The target was an excinuclease ATPase subunit from Acinetobacter, or possibly one domain of it.

Target sequence: MSIKQLFLATVLTAGFAASVQAADTVHNLDFKAAVDRAVADGTLDGTVKFYLKGTKSGGKVLEQDIVTNQKTNGFGKSAEKSCDWVLRSALIQLDKAAKARGANAVTNIVSYFKKNESQNSTTYQCYKGMAVASVALKGDIVKF

Its site combined strands carrying Lys71, Thr72, Asn73 and Val132, loops carrying Phe75, Lys77 and Met130, and a helix carrying Trp85, Ser89 and Gln93. The binder was a three-helix minibinder of 77 residues.

Starting sequence: QSEYERLRDLFRAARRKLARRLRAALSDREAQALLDDYDRETGEFLENFRRGNPGEGWQNPDMINEFLDAVRAIAAQ

A model of the two together, with the target as the first chain:
Amino acid sequence: MSIKQLFLATVLTAGFAASVQAADTVHNLDFKAAVDRAVADGTLDGTVKFYLKGTKSGGKVLEQDIVTNQKTNGFGKSAEKSCDWVLRSALIQLDKAAKARGANAVTNIVSYFKKNESQNSTTYQCYKGMAVASVALKGDIVKF
Amino acid sequence: QSEYERLRDLFRAARRKLARRLRAALSDREAQALLDDYDRETGEFLENFRRGNPGEGWQNPDMINEFLDAVRAIAAQ
Repeated sequence: MSIKQLFLATVLTAGFAASVQAADTVHNLDFKAAVDRAVADGTLDGTVKFYLKGTKSGGKVLEQDIVTNQKTNGFGKSAEKSCDWVLRSALIQLDKAAKARGANAVTNIVSYFKKNESQNSTTYQCYKGMAVASVALKGDIVKF
Repeated sequence: QSEYERLRDLFRAARRKLARRLRAALSDREAQALLDDYDRETGEFLENFRRGNPGEGWQNPDMINEFLDAVRAIAAQ
């Protein structure tokens, strides 16, 4: 643990119970694992499937380029915890969008932080700052 | 006045406390980078509030409350 990380934890702990582990960084985190956790704990019912760009083809595209931008509290939280929370928020929005259109998948998912596409076949990007963690995703609503 | 002004004043009060602590322990450049991040996020929150879209981009109201409680705790130091 660096002196900066220890100081940030101390500063935030003096105001509340939790500590900050990391500085302002972009984190590349396992997407499938996060989706699986959200399904396992009931946040998602599993009827809509989520696929990063390049991992699933086909289906009837009902709507392209649906964007969700989500934020969560970053104070006193590690990137791991806060990013997992904010990804769940983004997945909930995509799930609702797919269901509203009678679809069962969201495909071609990219990270879309500051409107920049970032494609990775296994990870999503999470921006973690002292105050806020955020995720931006873009994808297509698809029915298989 | 208004809930907007109370929120703005809260973010300002917390900023004063945060700036003092960060500058006591970090270089000016490092402290400023963290304060810039704080200013960007609280400024966006206030702007959404002013537009009539409070909490835009925040799916879970409990996370809004947790965030604001953290800010209140900092301001109270």

Each trial made substitutions in the template, meaning the best binder so far. All structures and outcomes were computed by a predictive model, and none was measured.

## Trial 1: Positions 26, 67 and 70

Leu26→Gln + Phe67→His + Ala70→Gly greatly reduced predicted binding. In the template, Phe67 lay against target Asn73, Phe75 and Ala131, Ala70 also met that phenylalanine, and Leu26 grazed target Lys4. The variant could not be placed reliably. Poorer nonpolar cover for target Phe75 was a plausible cause, though no substitution was isolated.

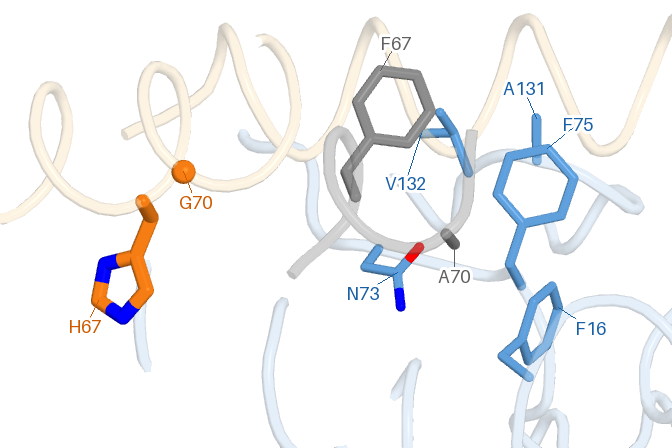
Phe67→His + Ala70→Gly near target Asn73, Phe75 and Ala131, with old side chains gray, new ones orange and target residues blue. Each close-up shows one of several predicted models, with close polar atoms joined by dashes; a bond that most other predictions lack is treated as absent in the text.

## Trial 2: Positions 34, 41 and 44

Leu34→Phe + Glu41→Arg + Glu44→Gln was predicted to impair binding. Both glutamates, on binder helix 2, had formed salt bridges with target Lys71. The variant sat differently: Phe34 met target Thr72, Asn73 and Val132, Arg41 hydrogen-bonded to the backbone of target Phe75, and Gln44 had no lasting partner. Removing two negative charges beside a lysine may have contributed.

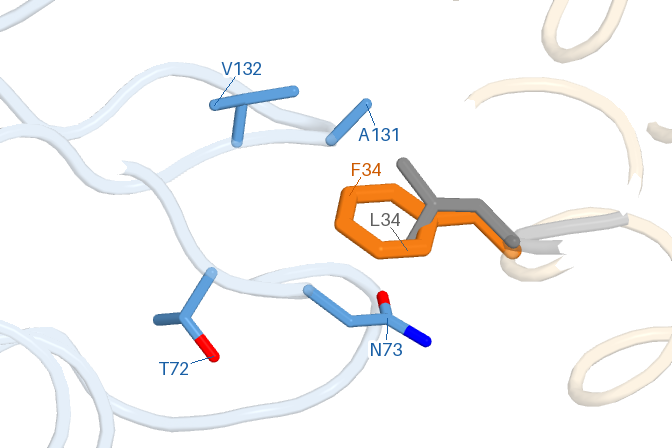
Leu34→Phe with target Thr72, Asn73 and Val132.

## Trial 3: Position 70

Ala70→Arg brought a large predicted loss. The arginine, on helix 3, kept alanine's contact with target Phe75 and also reached Asn73, but the binder shifted. Despite new contacts around target Met130, binder Asp37 lost hydrogen bonds to target Tyr127 and the Met130 backbone. The position seemed ill suited to a long, charged side chain.

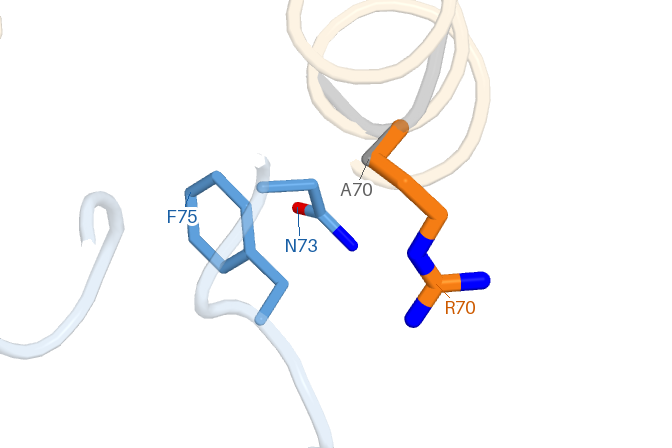
Ala70→Arg beside target Asn73 and Phe75.

## Trial 4: Positions 22, 37 and 59

With Leu22→Val + Asp37→Lys + Gln59→Asn, the design was far less likely to bind, by the model. Binder Leu22 had brushed target Met130, Asp37 had hydrogen-bonded to target Tyr127 and Met130, and Gln59 to target Gln70 and Gln93. No dependable arrangement emerged afterward. Either reversing a charge or shortening the glutamine could have disrupted those bonds.

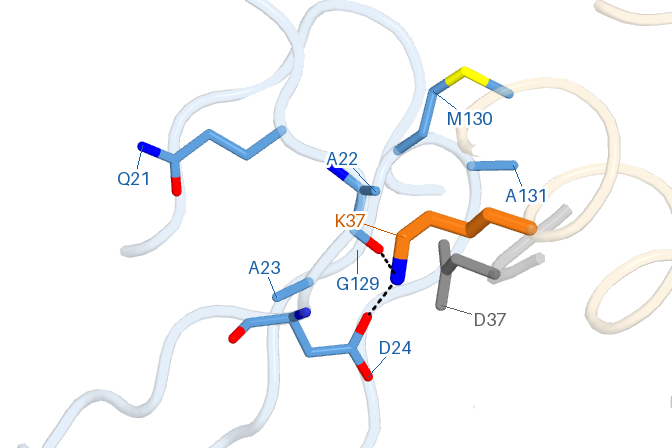
Asp37→Lys near target Asp24, Gly129 and Met130.

## Trial 5: Position 34

Leu34→Ile made the modelled interface deteriorate sharply. The leucine, on helix 2, had only marginal contact with target Met130, yet the variant found no convincing placement. Isoleucine branches nearer the backbone and may have fitted the helix less well, but the contacts did not explain so large an effect.

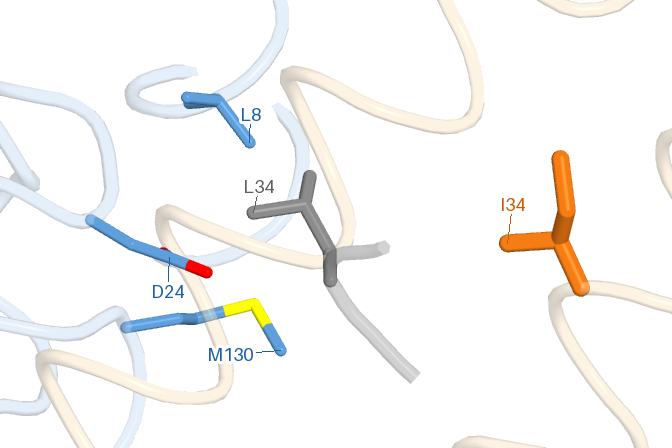
Leu34→Ile with target Leu8, Asp24 and Met130.

## Trial 6: Position 73

Ala73→Ser reduced predicted binding. Neither residue consistently touched the target, although other contacts disappeared, including the salt bridge from binder Glu30 to target Lys4. Serine favors helices less than alanine does, so an indirect effect through helix 3 was possible.

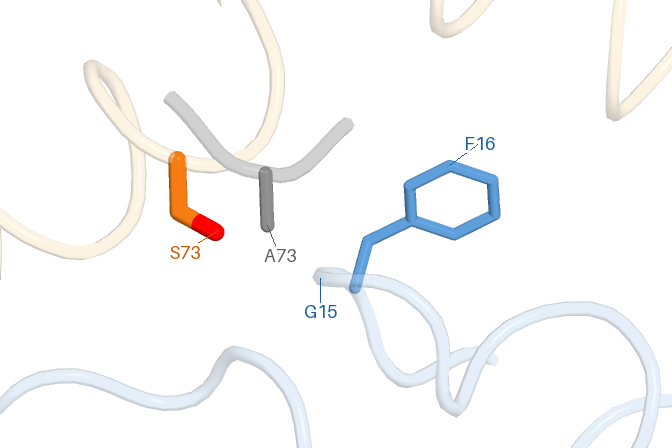
Ala73→Ser near target Gly15 and Phe16.

## Trial 7: Position 66

Glu66→Arg was predicted to impair binding severely. From helix 3, the glutamate had hydrogen-bonded to target Asn73 and formed a salt bridge with target Lys77. With arginine, the binder's position became uncertain, probably because attraction to the lysine had turned into repulsion.

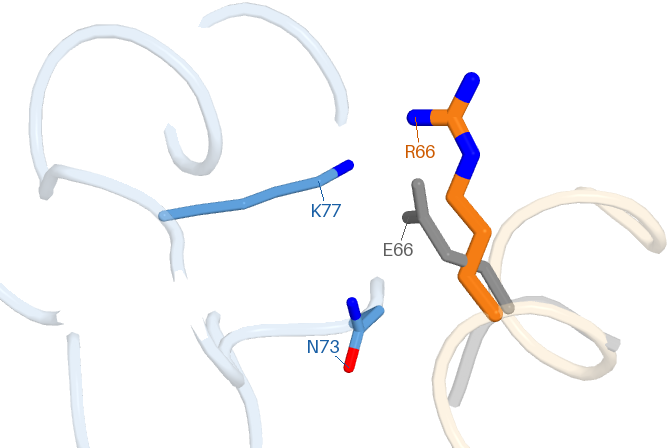
Glu66→Arg beside target Asn73 and Lys77.

## Trial 8: Position 61

Pro61→Glu improved predicted binding, and the variant became the template. Neither residue, at the start of helix 3, engaged the target steadily. Nearby, binder Gln59 gained a hydrogen bond to the backbone of target Trp85, while links to target Lys4 and Tyr127 were lost elsewhere. Replacing the rigid proline may have let the preceding loop adjust.

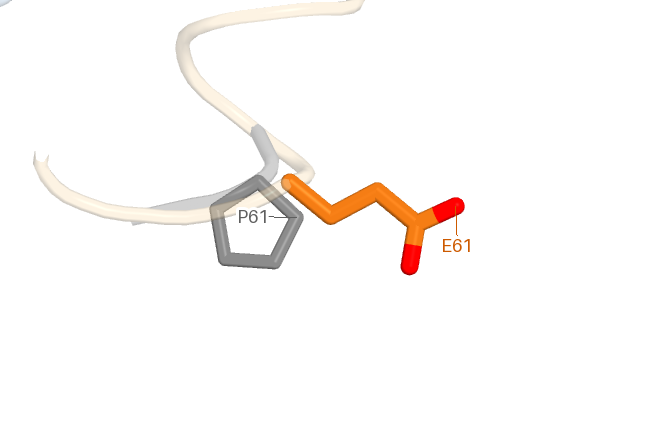
Pro61→Glu, with no target residue close enough to be drawn.

## Trial 9: Position 44

Glu44→Gln left predicted binding essentially unchanged and was not kept. The salt bridge to target Lys71 dwindled to a faint contact, while binder Asp37 and Arg40 gained hydrogen bonds to target Tyr127. That bridge appeared dispensable, suggesting that the loss in trial 2 owed more to the other two substitutions.

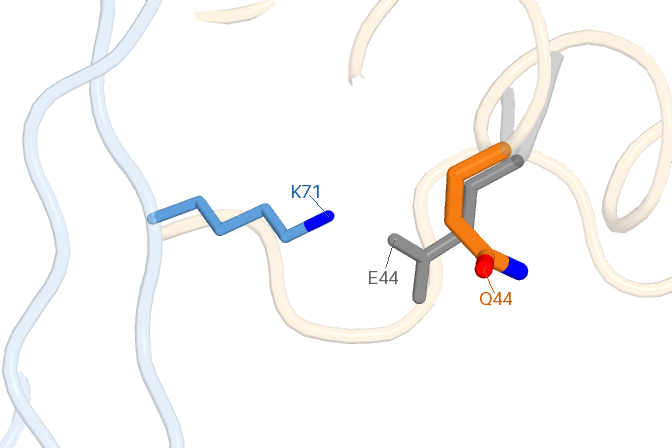
Glu44→Gln beside target Lys71.

## Trial 10: Positions 60, 64 and 71

Asn60→Asp + Ile64→Leu + Val71→Thr gave a predicted gain, and all three entered the template. In the binder's loop, Asp60 formed a hydrogen bond to target Trp85 that asparagine had lacked, consistent with a carboxylate being a stronger acceptor. Position 64 remained without a regular target partner, and Thr71 only skimmed target Phe75, where valine had packed.

The binder also shifted, its Glu41 trading the salt bridge with target Lys71 for hydrogen bonds to the backbone of target Gly129 and Met130. The gain could not be assigned to one substitution.

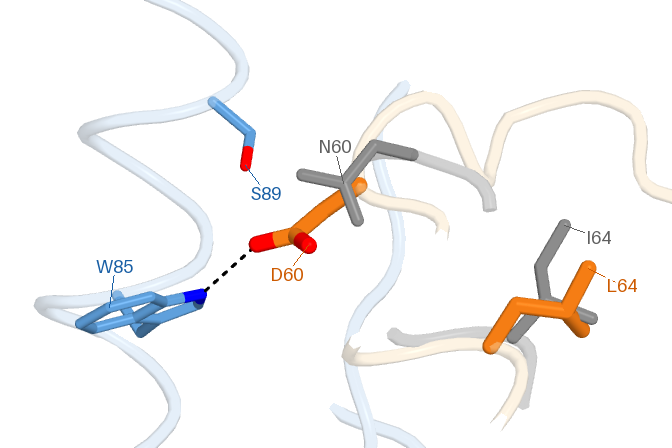
Asn60→Asp + Ile64→Leu with target Trp85 and Ser89.

## Trial 11: Position 55

After Gly55→Ser, predicted binding was much reduced. Neither loop residue held a target contact. Binder Gln59 gained bonds to target Lys71 and Thr72, but binder Trp58 lost its packing against target Asn73, and Glu41 its bond to target Gly129. The loop may have needed a backbone shape that glycine adopts more easily.

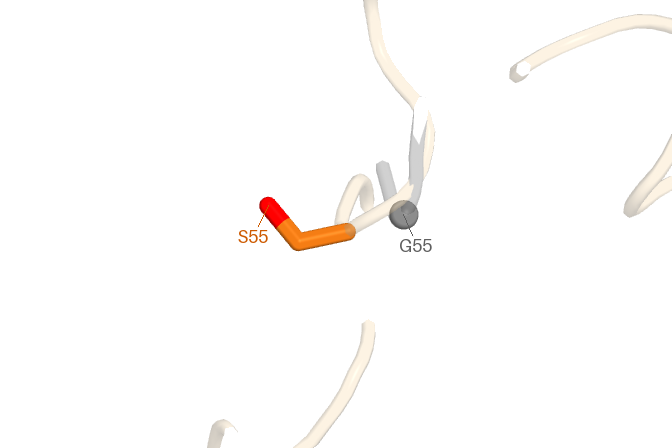
Gly55→Ser, with no target residue near enough to show.

## Trial 12: Position 63

Met63→Leu caused a large predicted loss. Leucine rested against target Thr72 and Trp85 from helix 3, as methionine had. In the adjoining binder loop, however, Trp58, Gln59 and Asp60 lost contacts with target Asn73, Gln70 and Trp85, respectively. A branched side chain may have fitted less well than flexible methionine.

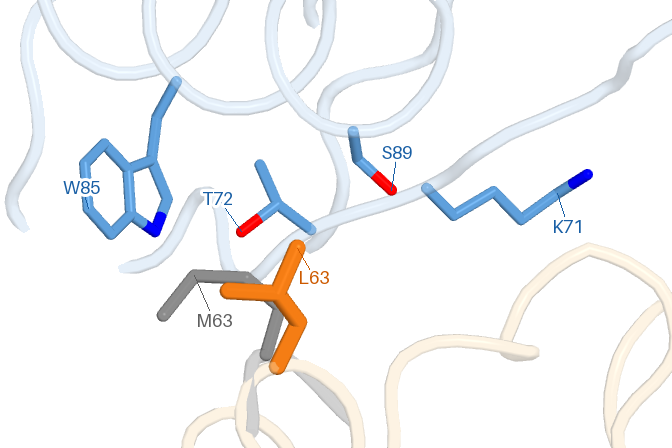
Met63→Leu with target Thr72 and Trp85.

## Trial 13: Position 63 again

Met63→Asn made the design much less likely to bind, by the model. Asparagine hydrogen-bonded to target Thr72 but no longer packed against Trp85, and binder Glu41 lost its bonds to target Gly129 and Met130. New contacts elsewhere did not compensate. Together with the leucine result, this suggested a need for methionine's reach and shape as well as its nonpolar character.

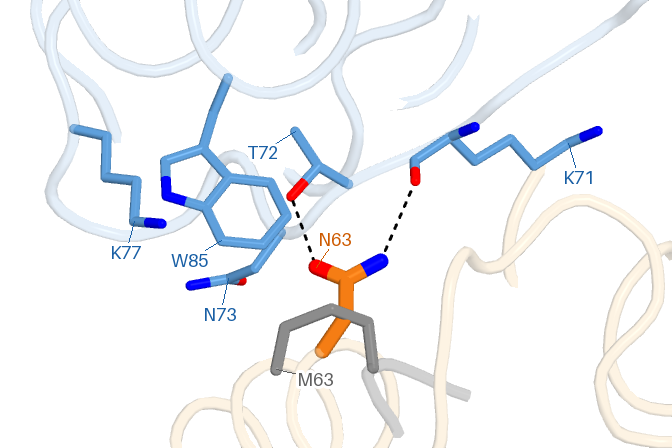
Met63→Asn near target Thr72, Asn73 and Trp85.

## Trial 14: Positions 30, 44 and 67

Under Glu30→Lys + Glu44→Gln + Phe67→Ser, the modelled interface deteriorated greatly. In the template, Glu30 had no persistent target contact, Glu44 now paired with target Lys114, and Phe67 covered target Asn73, Phe75 and Val132. The variant gave no trustworthy complex. Loss of the aromatic ring was the likeliest cause, since Glu44→Gln had been tolerated in an earlier template, but Phe67 was never changed alone.

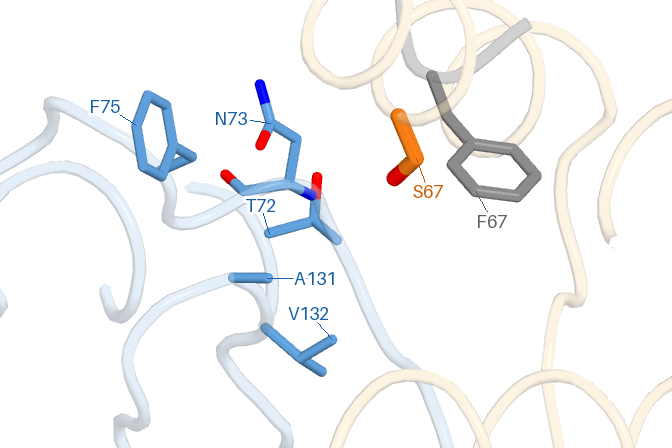
Phe67→Ser with target Asn73, Phe75 and Val132.

## Trial 15: Position 66 again

Glu66→Asp strongly reduced predicted binding. Aspartate preserved both the hydrogen bond to target Asn73 and the salt bridge to target Lys77, but binder Trp58, Gln59 and Asp60 each lost a contact. Reaching the same partners with a shorter side chain may have strained the fit of that loop. Negative charge alone appeared insufficient.

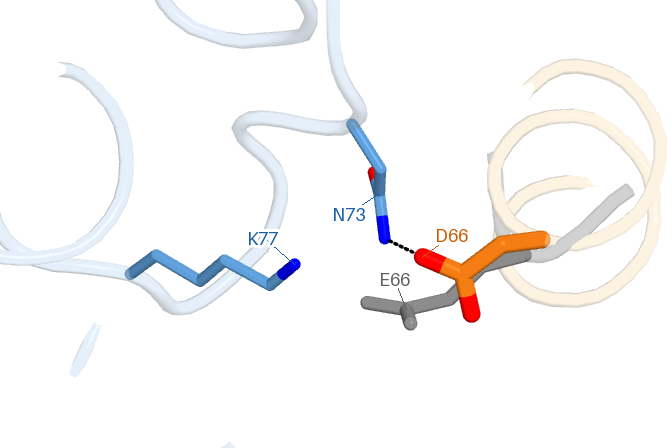
Glu66→Asp beside target Asn73 and Lys77.

## Trial 16: Position 48

Asn48→Asp was predicted to improve binding and was carried into the template. The asparagine, on helix 2, had no stable target contact, whereas aspartate just reached target Lys71. The binder shifted, and its Gln59 gained a hydrogen bond to target Gln70. Attraction to the lysine may have helped even without a salt bridge.

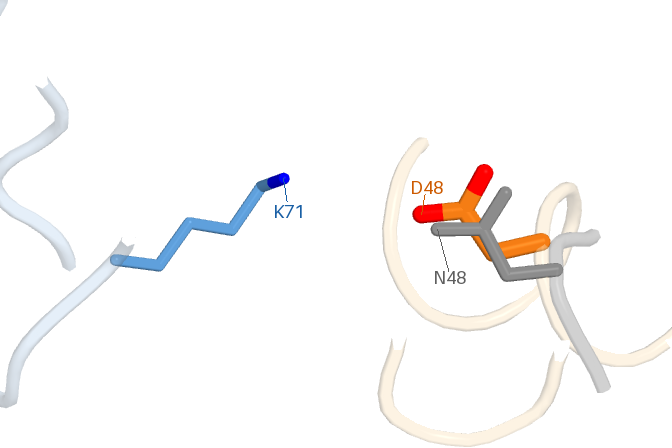
Asn48→Asp near target Lys71.

## Trial 17: Position 74

Ile74→Tyr led to a steep predicted loss. Isoleucine, late in helix 3, had nestled against target Phe75, and with tyrosine the model could not settle on a placement. The larger ring and its polar hydroxyl may have been hard to accommodate at this nonpolar contact.

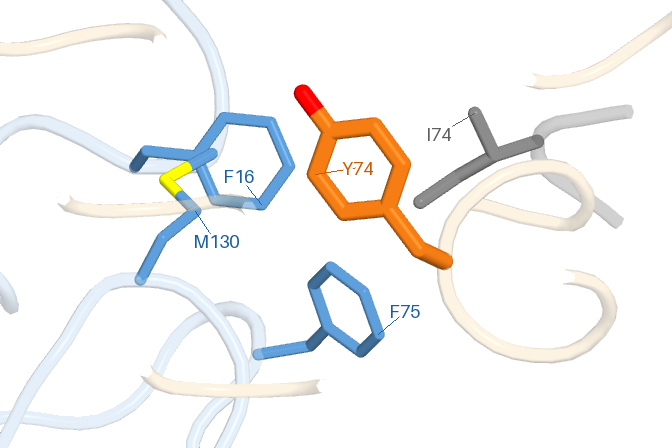
Ile74→Tyr with target Phe16, Phe75 and Met130.

## Trial 18: Position 60

Asp60→Trp left the design far less likely to bind, by the model. Aspartate had hydrogen-bonded to target Trp85, and the variant had no well-defined binding position. Tryptophan lacks a comparable acceptor, and its bulk may also have crowded the loop against the target's helix.

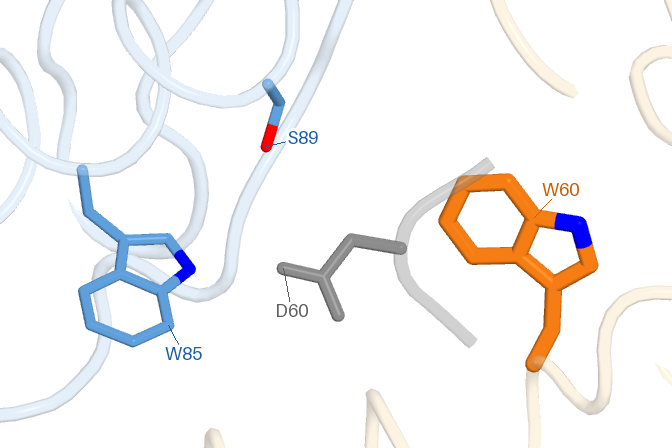
Asp60→Trp near target Trp85 and Ser89.

## The resulting design

The best design came from trial 16 and carried Asn48→Asp + Asn60→Asp + Pro61→Glu + Ile64→Leu + Val71→Thr. Its predicted binding was greatly improved over the start, and its interface was modelled with confidence.

Final sequence: QSEYERLRDLFRAARRKLARRLRAALSDREAQALLDDYDRETGEFLEDFRRGNPGEGWQDEDMLNEFLDATRAIAAQ

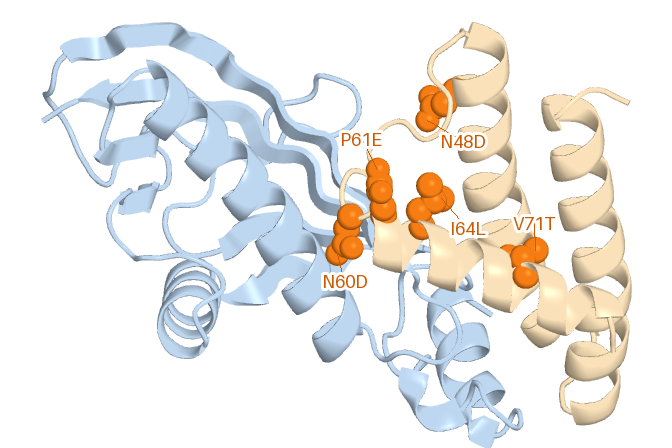
The whole final complex, with the target pale blue, the binder pale orange and side chains that differ from the start as orange spheres.

## What the target wanted

The predictions favored a nonpolar binder surface around target Phe75, formed by Tyr38, Phe67, Ala70 and Ile74, with binder Leu34 and Tyr38 against target Met130. Small alanine was preferred to arginine at 70, isoleucine to tyrosine at 74, and leucine to isoleucine at 34. The case for phenylalanine at 67 rested on its contacts and on combined substitutions.

They also favored well-placed acidic side chains: Glu66 reaching target Asn73 and Lys77, Glu41 bonding to the target backbone from Gly129 to Val132, Asp60 meeting target Trp85, and Asp48 near target Lys71. In the binder's loop, Gly57 paired with the backbone of target Lys71, Trp58 lay along that strand, and Gln59 bonded to target Gln70. Beside them, long, flexible Met63 spanned target Thr72 and Trp85.

Around that loop, the model preferred glycine to serine at 55 and glutamate to proline at 61. It disfavored positive charge at 66, bulk at 60, and shorter side chains at 63 or 66, even ones that kept the same direct contacts.